Side-chain preferences of a minibinder against a Streptomyces anti-sigma factor antagonist

The site on this Streptomyces anti-sigma factor antagonist posed a problem of mixed chemistry. Its largely helical surface placed leucines and isoleucines among polar and charged residues, so a binder had to cover nonpolar side chains while leaving their polar neighbors either water or a partner. All structures and outcomes described here were computed by a structure prediction model, not measured, and real binding may differ.

Target sequence: MMGEPTGTGSRRFLLETRPGGHPGTVVLILNGELDHDTVAPLRTALTEHRGAARVVVDCSGLRFCDSTGLNVLLKARLRMLPRGGRVDLAGLRPSVDRMFEITGARKIFRVYEDRGAALDDGSGRGRSDAPTTEDSASSGST

Starting binder sequence: MRLEILRIIDQIVEVLERNGTPKFARMARAHHENMAARASEGQLEGVKQFSQTILDNLRIDLDGN

Structure prediction before any mutation:
């Protein structure tokens, strides 16, 4: 299937790549479940875009993410930061957001309510210098 | 291997306490310690790498951003 599923052998996870509307910004749209058996398309896409200025990972269709899936995101961020790139997340569902929270990863990633909010902040870090989730309202954006 | 993981967890907690609320540090300690305690011998390297990757990310953000 040309230009559609990116993984071989698993329909539990689908990834689409789209431009983000700003130079050097890429959007990865995740759907399904991300675990040891399904992470390869995400790992490949993040590796291919390691030179991007920004990768926005739209998690609104992501129903499940375990530590293996989270680790792929964390490693991608580590590869991109020295080159001035960043990985931002959007649309974390409550169950996935909780997984990020209890591991400490919620403090690592800037998390937007949805893809639109993330892309509106694409000209820089204009809204909040640190979109911290310390004792303020813990819902996942702004 | 388990001792190495516990040392990594201590460092995660230390970074979070310096730069966040104690609640997040306690949650992270509990989660990472539970992962290590539940892991079979064959799973320990994966648990170690996950905890280390969290720590590496936290240090970059919180040591000078």
């Amino acid at each position: 299937m040309m230009g559609e599923p990116t993984g071989t052998g698993s329909r539990r996870f689908l990834l689409e790549t789209r431009p983000g509307g700003h130079p050097g910004t890429v959007v990865l749209i995740l759907n399904g479940e991300l675990d040891h058996d399904t992470v390869a398309p995400l790992r490949t896409a993040l590796t291919e875009h390691r030179g991007a200025a920004r990768v926005v990972v739209d998690c609104s269709g992501l129903r499940f993410c375990d530590s293996t899936g989270l680790n792929v995101l964390l490693k991608a961020r580590l590869r991109m930061l020295p080159r001035g790139g960043r990985v931002d997340l959007a649309g974390l569902r409550p169950s996935v957001d909780r997984m990020f929270e209890i591991t400490g990863a919620r403090k690592i990633f800037r998390v937007y309510e949805d893809r639109g909010a993330a892309l509106d902040d694409g000209s820089g870090r204009g809204r909040s210098d640190a979109p911290t989730t310390e004792d303020s309202a813990s819902s996942g954006s702004t | 291997m388990r001792l190495e993981i516990l040392r990594i967890i201590d460092q995660i907690v230390e970074v979070l306490e310096r730069n966040g609320t104690p609640k997040f540090a306690r949650m992270a300690r509990a989660h990472h310690e539970n992962m290590a305690a539940r892991a079979s011998e064959g799973q320990l390297e994966g648990v170690k790498q996950f905890s280390q990757t969290i720590l590496d990310n936290l240090r970059i953000d919180l040591d000078g951003n």

The binder was a 65-residue, three-helix protein that met the target mainly through its second and third helices. Each mutant was built from the running best, initially the starting design, and compared with it. All edited positions belonged to the binder.

The first mutant changed Q to D at position 49, in helix 3, where the glutamine only grazed target N71 and K75. Predicted binding was stronger, and the edit was kept. The aspartate formed a hydrogen bond with N71 and a salt bridge with K75, so the gain probably came from placing a negative charge beside both an amide donor and a lysine.

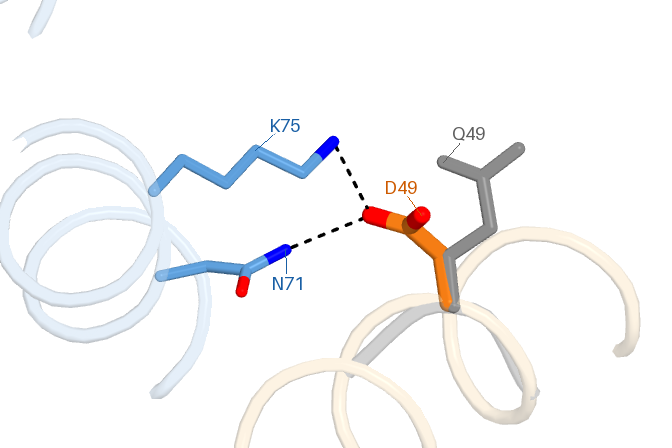
Q to D at position 49 beside target N71 and K75, with the old side chain in gray, the new one in orange and target residues in blue. The close-ups each come from a single predicted structure, whose polar contacts are dashed; only those that persist from model to model count as bonds in the text.

The next mutant combined T to Q at position 21, a loop site touching target K107, with H to T at position 31, where helix 2 lay against target I102 and T103. The pair strengthened predicted binding, and both edits were carried forward. Binder Q21 scarcely reached K107, and binder I54 lost contact with T103, but T31 kept both its neighbors and added a hydrogen bond to the I102 backbone. That bond was a plausible source of the gain, although neither edit was tested alone.

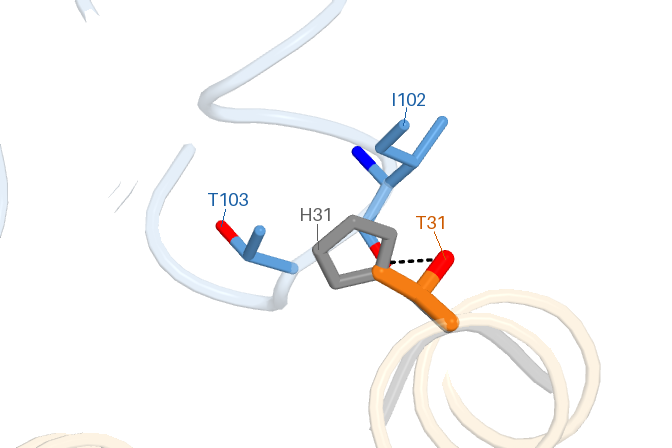
H to T at position 31, with target I102 and T103.

Changing D to L at position 49 replaced the aspartate that paired with target N71 and K75. Predicted binding was far weaker. The leucine only brushed N71, and a new hydrogen bond from binder Q21 to target K107 did not compensate. Leucine resembles aspartate in shape but can form neither of its polar interactions, which likely explained the loss.

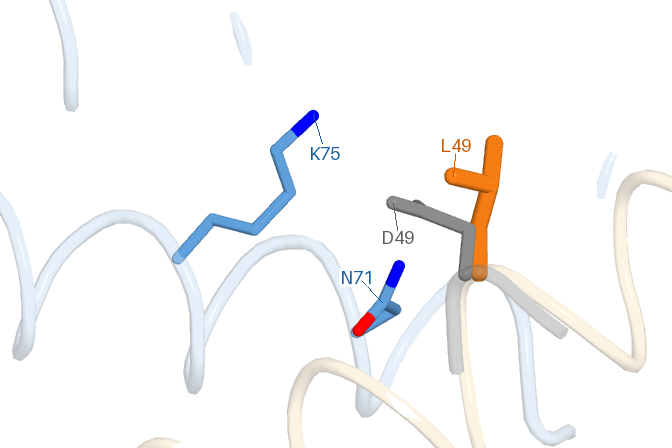
D to L at position 49, with target N71 and K75.

The edit F to H at position 50 altered a helix 3 ring that rested against target S67, L70, N71, L74 and T103. This mutant was predicted to bind much more weakly. The histidine still met S67 and L70 and hydrogen-bonded to N71, but no longer reached L74 or T103. A smaller, more polar ring apparently covered this partly nonpolar patch poorly.

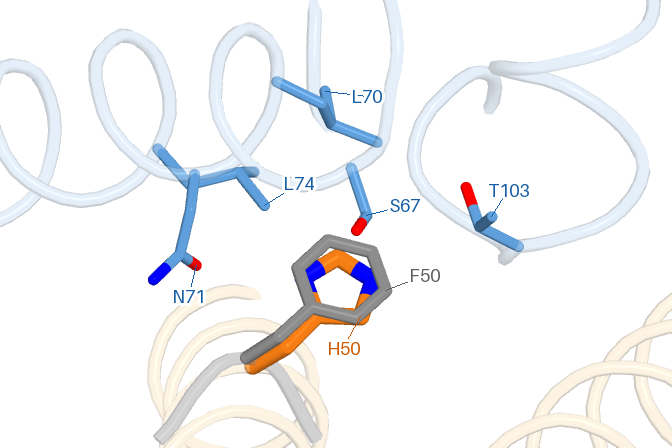
F to H at position 50, among target S67, L70, N71, L74 and T103.

Another mutant, F to Y at position 50, added a hydroxyl to the same ring in the same surroundings. Predicted binding was again far weaker. The tyrosine retained all the phenylalanine's neighbors and gained a hydrogen bond to target T103, so the contacts did not explain the result. One possibility was that removing water from the hydroxyl cost more than the bond returned.

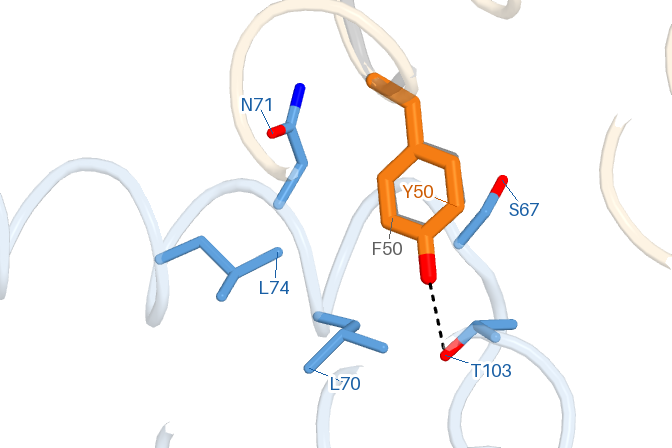
F to Y at position 50, among target S67, L70, N71, L74 and T103.

In helix 2, A to H at position 28 enlarged a residue that lightly touched target I102, T103 and G104. Weaker predicted binding followed. The histidine hydrogen-bonded to the T103 backbone and leaned on G104, but the binder shifted, parting its F24 from target E101 and its H32 from T103. The larger side chain seemed to make its contacts at the expense of existing ones.

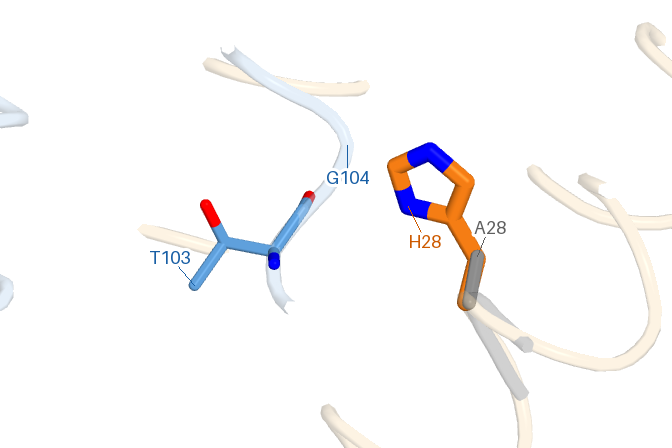
A to H at position 28 near target T103 and G104, with the old binder laid onto the new pose.

A double mutant paired A to F at position 28, again beside target I102, T103 and G104, with D to F at position 56, where helix 3 touched target L78. Predicted binding was far weaker. The binder could not be placed reliably, so no new contacts could be assigned. Crowding at position 28 would have been consistent with the histidine result, but the edit at position 56 could also have contributed.

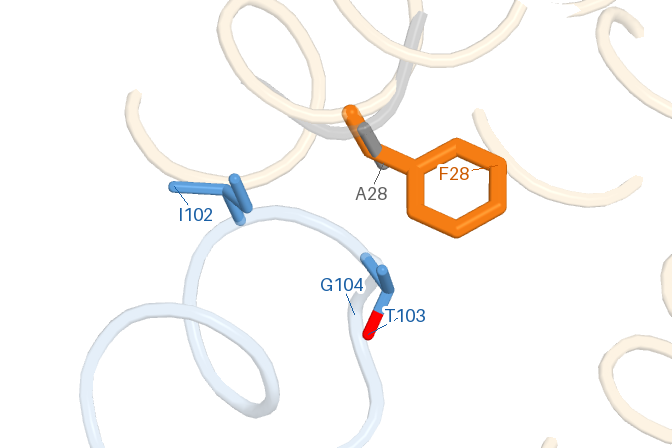
A to F at position 28 near target I102, T103 and G104, with the mutant laid onto the earlier design's pose.

Next, M to Q at position 27, where helix 2 contacted target E101 and I102, was combined with D to E at position 56, beside target L78. Predicted binding was about the same, and neither edit was kept. The glutamine stayed against I102 and exchanged the E101 contact for a hydrogen bond to target R98, while the glutamate still met L78. The pair appeared to trade contacts of similar value.

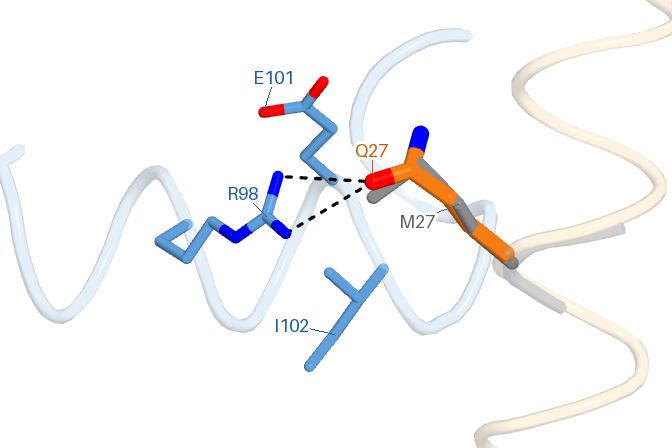
M to Q at position 27, with target R98, E101 and I102.

Near the end of helix 3, D to Q at position 61 replaced an aspartate that formed a salt bridge with target R77. The mutant had stronger predicted binding and became the running best. The glutamine hydrogen-bonded to R77, binder Q21 gained a hydrogen bond to target K107, and binder I54 regained contact with target T103. The longer side chain may have engaged the arginine while letting the rest of the interface settle more favorably.

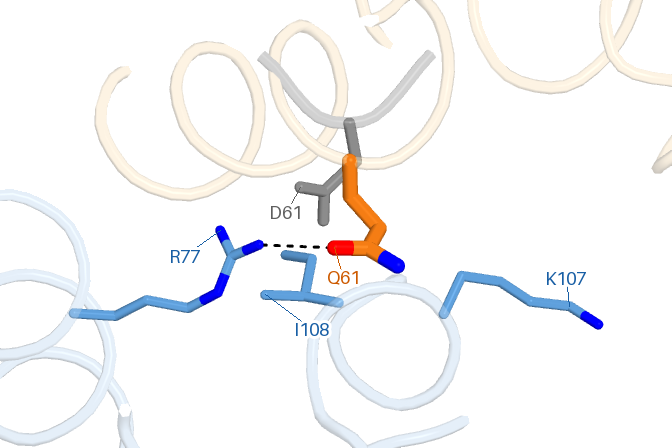
D to Q at position 61, with target R77, K107 and I108.

In the loop, Q to Y at position 21 replaced the glutamine that now lay against target K107 and hydrogen-bonded to it. Predicted binding hardly changed, and the glutamine stayed. The tyrosine touched K107 without the hydrogen bond, suggesting that the bond mattered little or that ring contact with the lysine made up for it.

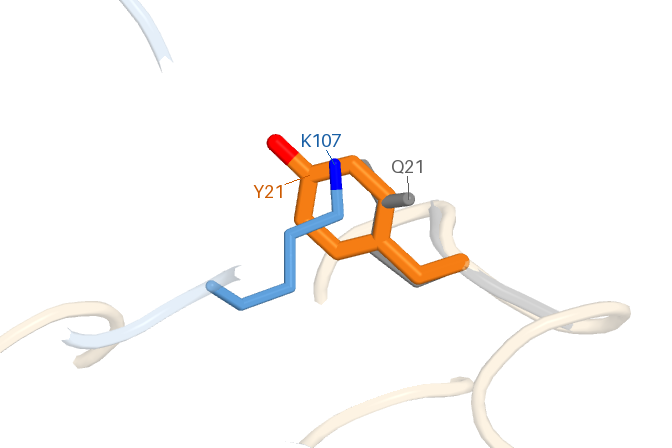
Q to Y at position 21 beside target K107, with the old binder laid onto the new pose.

The edit F to L at position 50 removed the ring spanning target S67, L70, N71, L74 and T103 while keeping the side chain nonpolar. Predicted binding was weaker, though less severely than with histidine or tyrosine. The leucine reached only L70 and N71, and binder I54 lost contact with target A105. Nonpolar character therefore seemed to matter most here, with the reach of the phenyl ring adding to it.

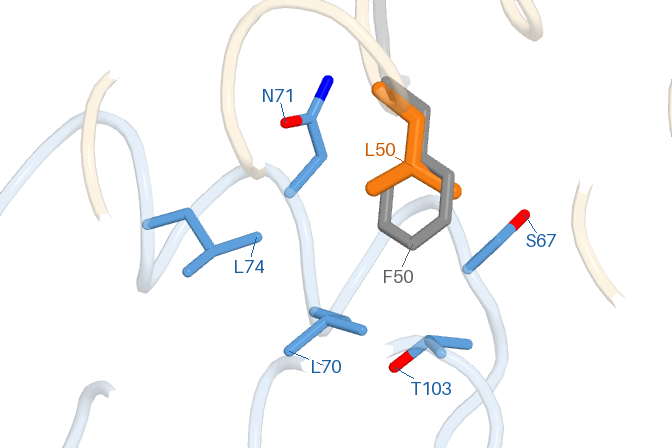
F to L at position 50, among target S67, L70, N71, L74 and T103.

With M to H at position 27, a ring replaced the flexible chain that lay along target E101 and I102. Predicted binding stayed about level, and the edit was not retained. The histidine made only a glancing contact with I102, which implied that the methionine's contacts contributed little.

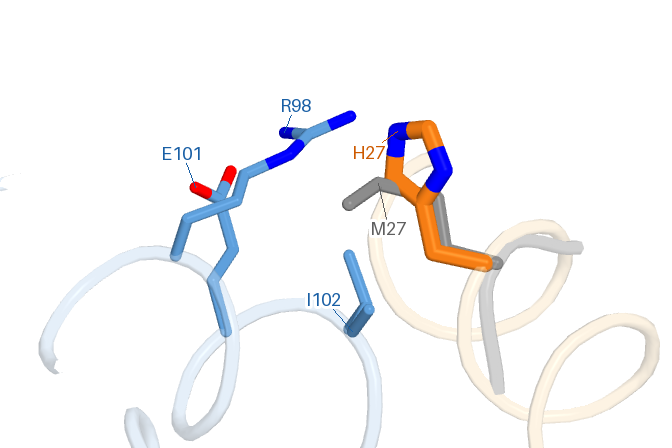
M to H at position 27, with target R98, E101 and I102.

The edit I to Y at position 54 changed a helix 3 residue nestled among target L74, T103 and A105. Binding was predicted to be far weaker. The tyrosine left L74 and T103, touched target G104, A105 and I108, and hydrogen-bonded to the G104 backbone. Binder Q61 gained a bond to the target K107 backbone, but binder F24 and H32 lost their packing against target E101 and T103, respectively. The ring was probably too large for the space that isoleucine filled.

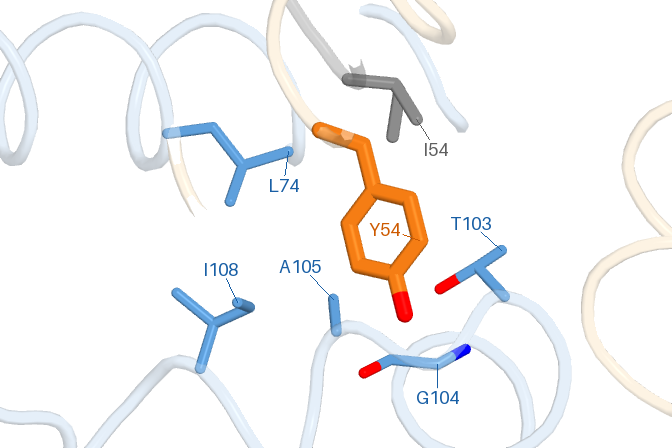
I to Y at position 54, among target L74, T103, G104, A105 and I108.

Another mutant joined F to Q at position 24, where helix 2 met target E101 and K107, with Q to E at position 61, the hydrogen-bonding partner of target R77. There was no clear change in predicted binding, and the running best stood. Binder Q24 kept only the K107 contact, while E61 formed a salt bridge with R77 and touched target I108. Glutamate shares glutamine's length and may have served similarly, though opposing effects of the two edits could not be excluded.

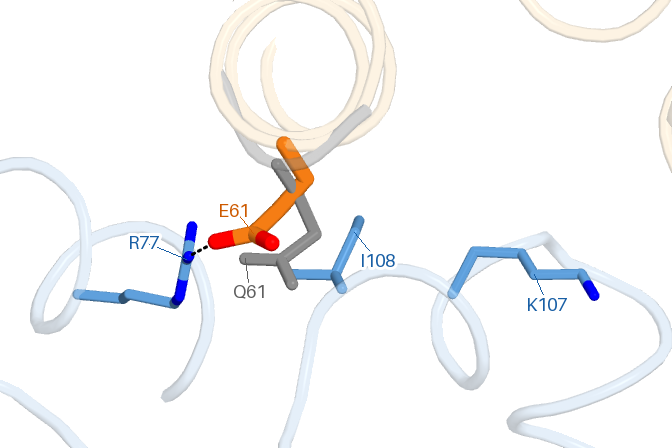
Q to E at position 61, with target R77, K107 and I108.

In helix 2, H to Q at position 32 replaced a ring that rested on target T103 and hydrogen-bonded to its backbone. This weakened predicted binding. The glutamine preserved the hydrogen bond but not the packing, and binder Q21 lost its bond to target K107. The histidine's value likely lay in the fit of its ring as well as its hydrogen bond.

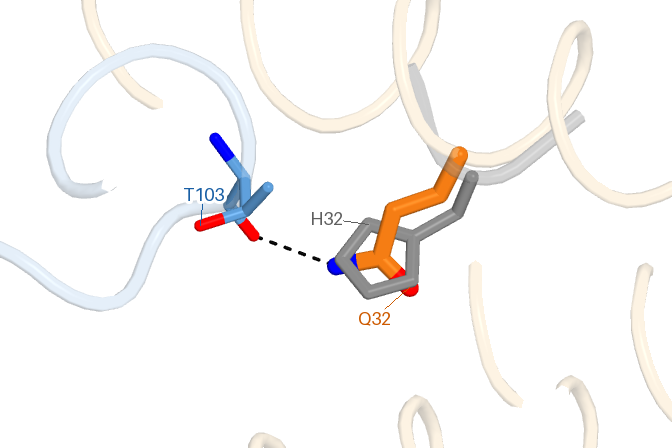
H to Q at position 32, with target T103.

The edit Q to F at position 21 put a nonpolar ring in place of the amide bonded to target K107. Predicted binding was essentially unchanged, and the edit was set aside. Like tyrosine, phenylalanine lay against K107 without a hydrogen bond, consistent with a tolerant loop position.

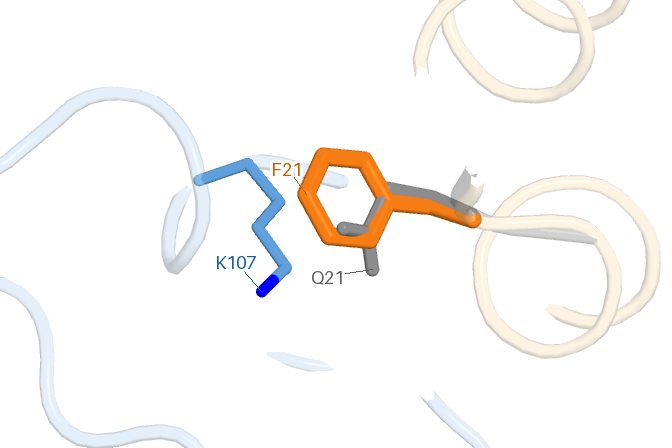
Q to F at position 21 beside target K107, with the old binder laid onto the new pose.

In helix 3, L to E at position 58 introduced a charge where leucine had touched target I108. The result was weaker predicted binding. The glutamate still met I108, and binder Q61 gained a hydrogen bond to the target K107 backbone, but binder Q21 lost hold of K107 and binder I54 drew away from target T103. A carboxylate was presumably a poor partner for the nonpolar isoleucine.

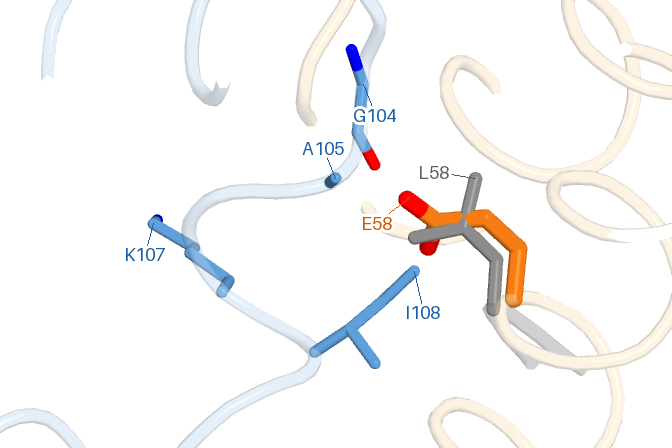
L to E at position 58, with target G104, A105, K107 and I108.

One mutant combined T to F at position 31 with D to T at position 49. The original threonine had touched target I102 and T103 and bonded to the I102 backbone, and the aspartate had paired with target N71 and K75. Predicted binding became far weaker. Binder F31 contacted target M99, I102 and T103 without the hydrogen bond, binder T49 only skimmed N71 and K75, and binder H32 lost its packing against T103. Removing the aspartate's interactions was a likely contributor, given the earlier leucine mutant, but the two edits were not separated.

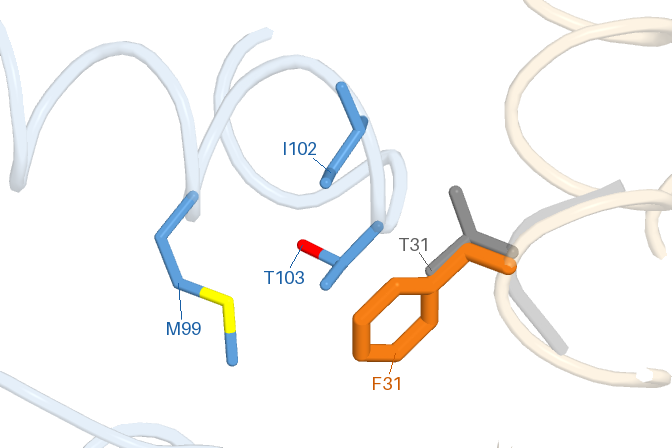
T to F at position 31, with target M99, I102 and T103.

The edit M to R at position 35 changed a helix 2 residue in marginal contact with target S67. Predicted binding remained comparable, and methionine was retained. The arginine formed a hydrogen bond to S67, which perhaps gained little over the bonds both groups could make with water.

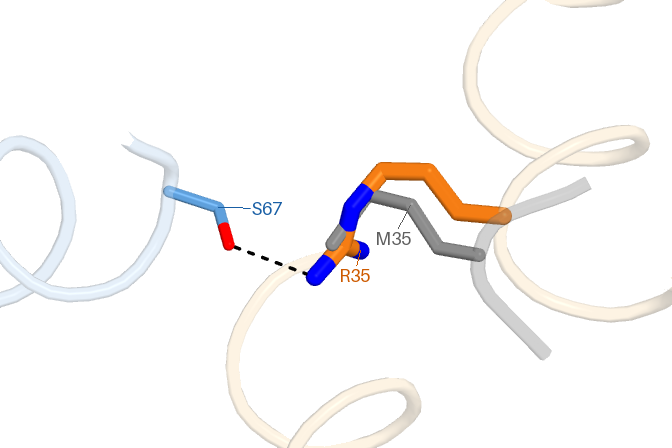
M to R at position 35, with target S67.

The best design overall carried Q to D at position 49, T to Q at position 21, H to T at position 31 and D to Q at position 61. Its predicted binding was far stronger than that of the starting design, and its interface was modelled with confidence.

Final binder sequence: MRLEILRIIDQIVEVLERNGQPKFARMARATHENMAARASEGQLEGVKDFSQTILDNLRIQLDGN

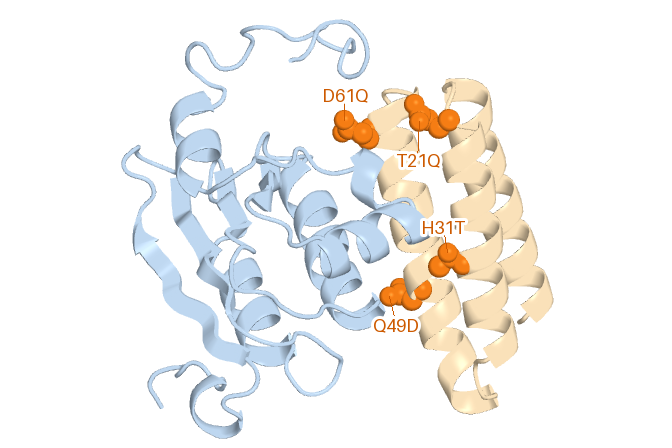
The whole final complex, with the target in pale blue, the binder in pale orange and the side chains that differ from the start as orange spheres.

The predictions favored a closely fitted nonpolar center on binder helix 3, with F50 over target L70 and L74, I54 among target L74, T103 and A105, and L58 against target I108. Around it they favored specific polar partners: an aspartate at position 49 for target N71 and K75, and glutamine over aspartate at position 61 for target R77. On helix 2, binder T31 and H32 combined packing with hydrogen bonds to the target backbone at I102 and T103, although the threonine's contribution was never isolated. Binder T53, N57 and I60 also lined the interface but were not varied, while positions 21, 27 and 35 tolerated the alternatives tried.

The predictions disfavored polar rings or a smaller side chain at position 50, added bulk at positions 28 and 54, a negative charge at position 58, and removal of the aspartate at position 49 or the ring at position 32. A new hydrogen bond was not enough to strengthen predicted binding when it came at the cost of the central packing.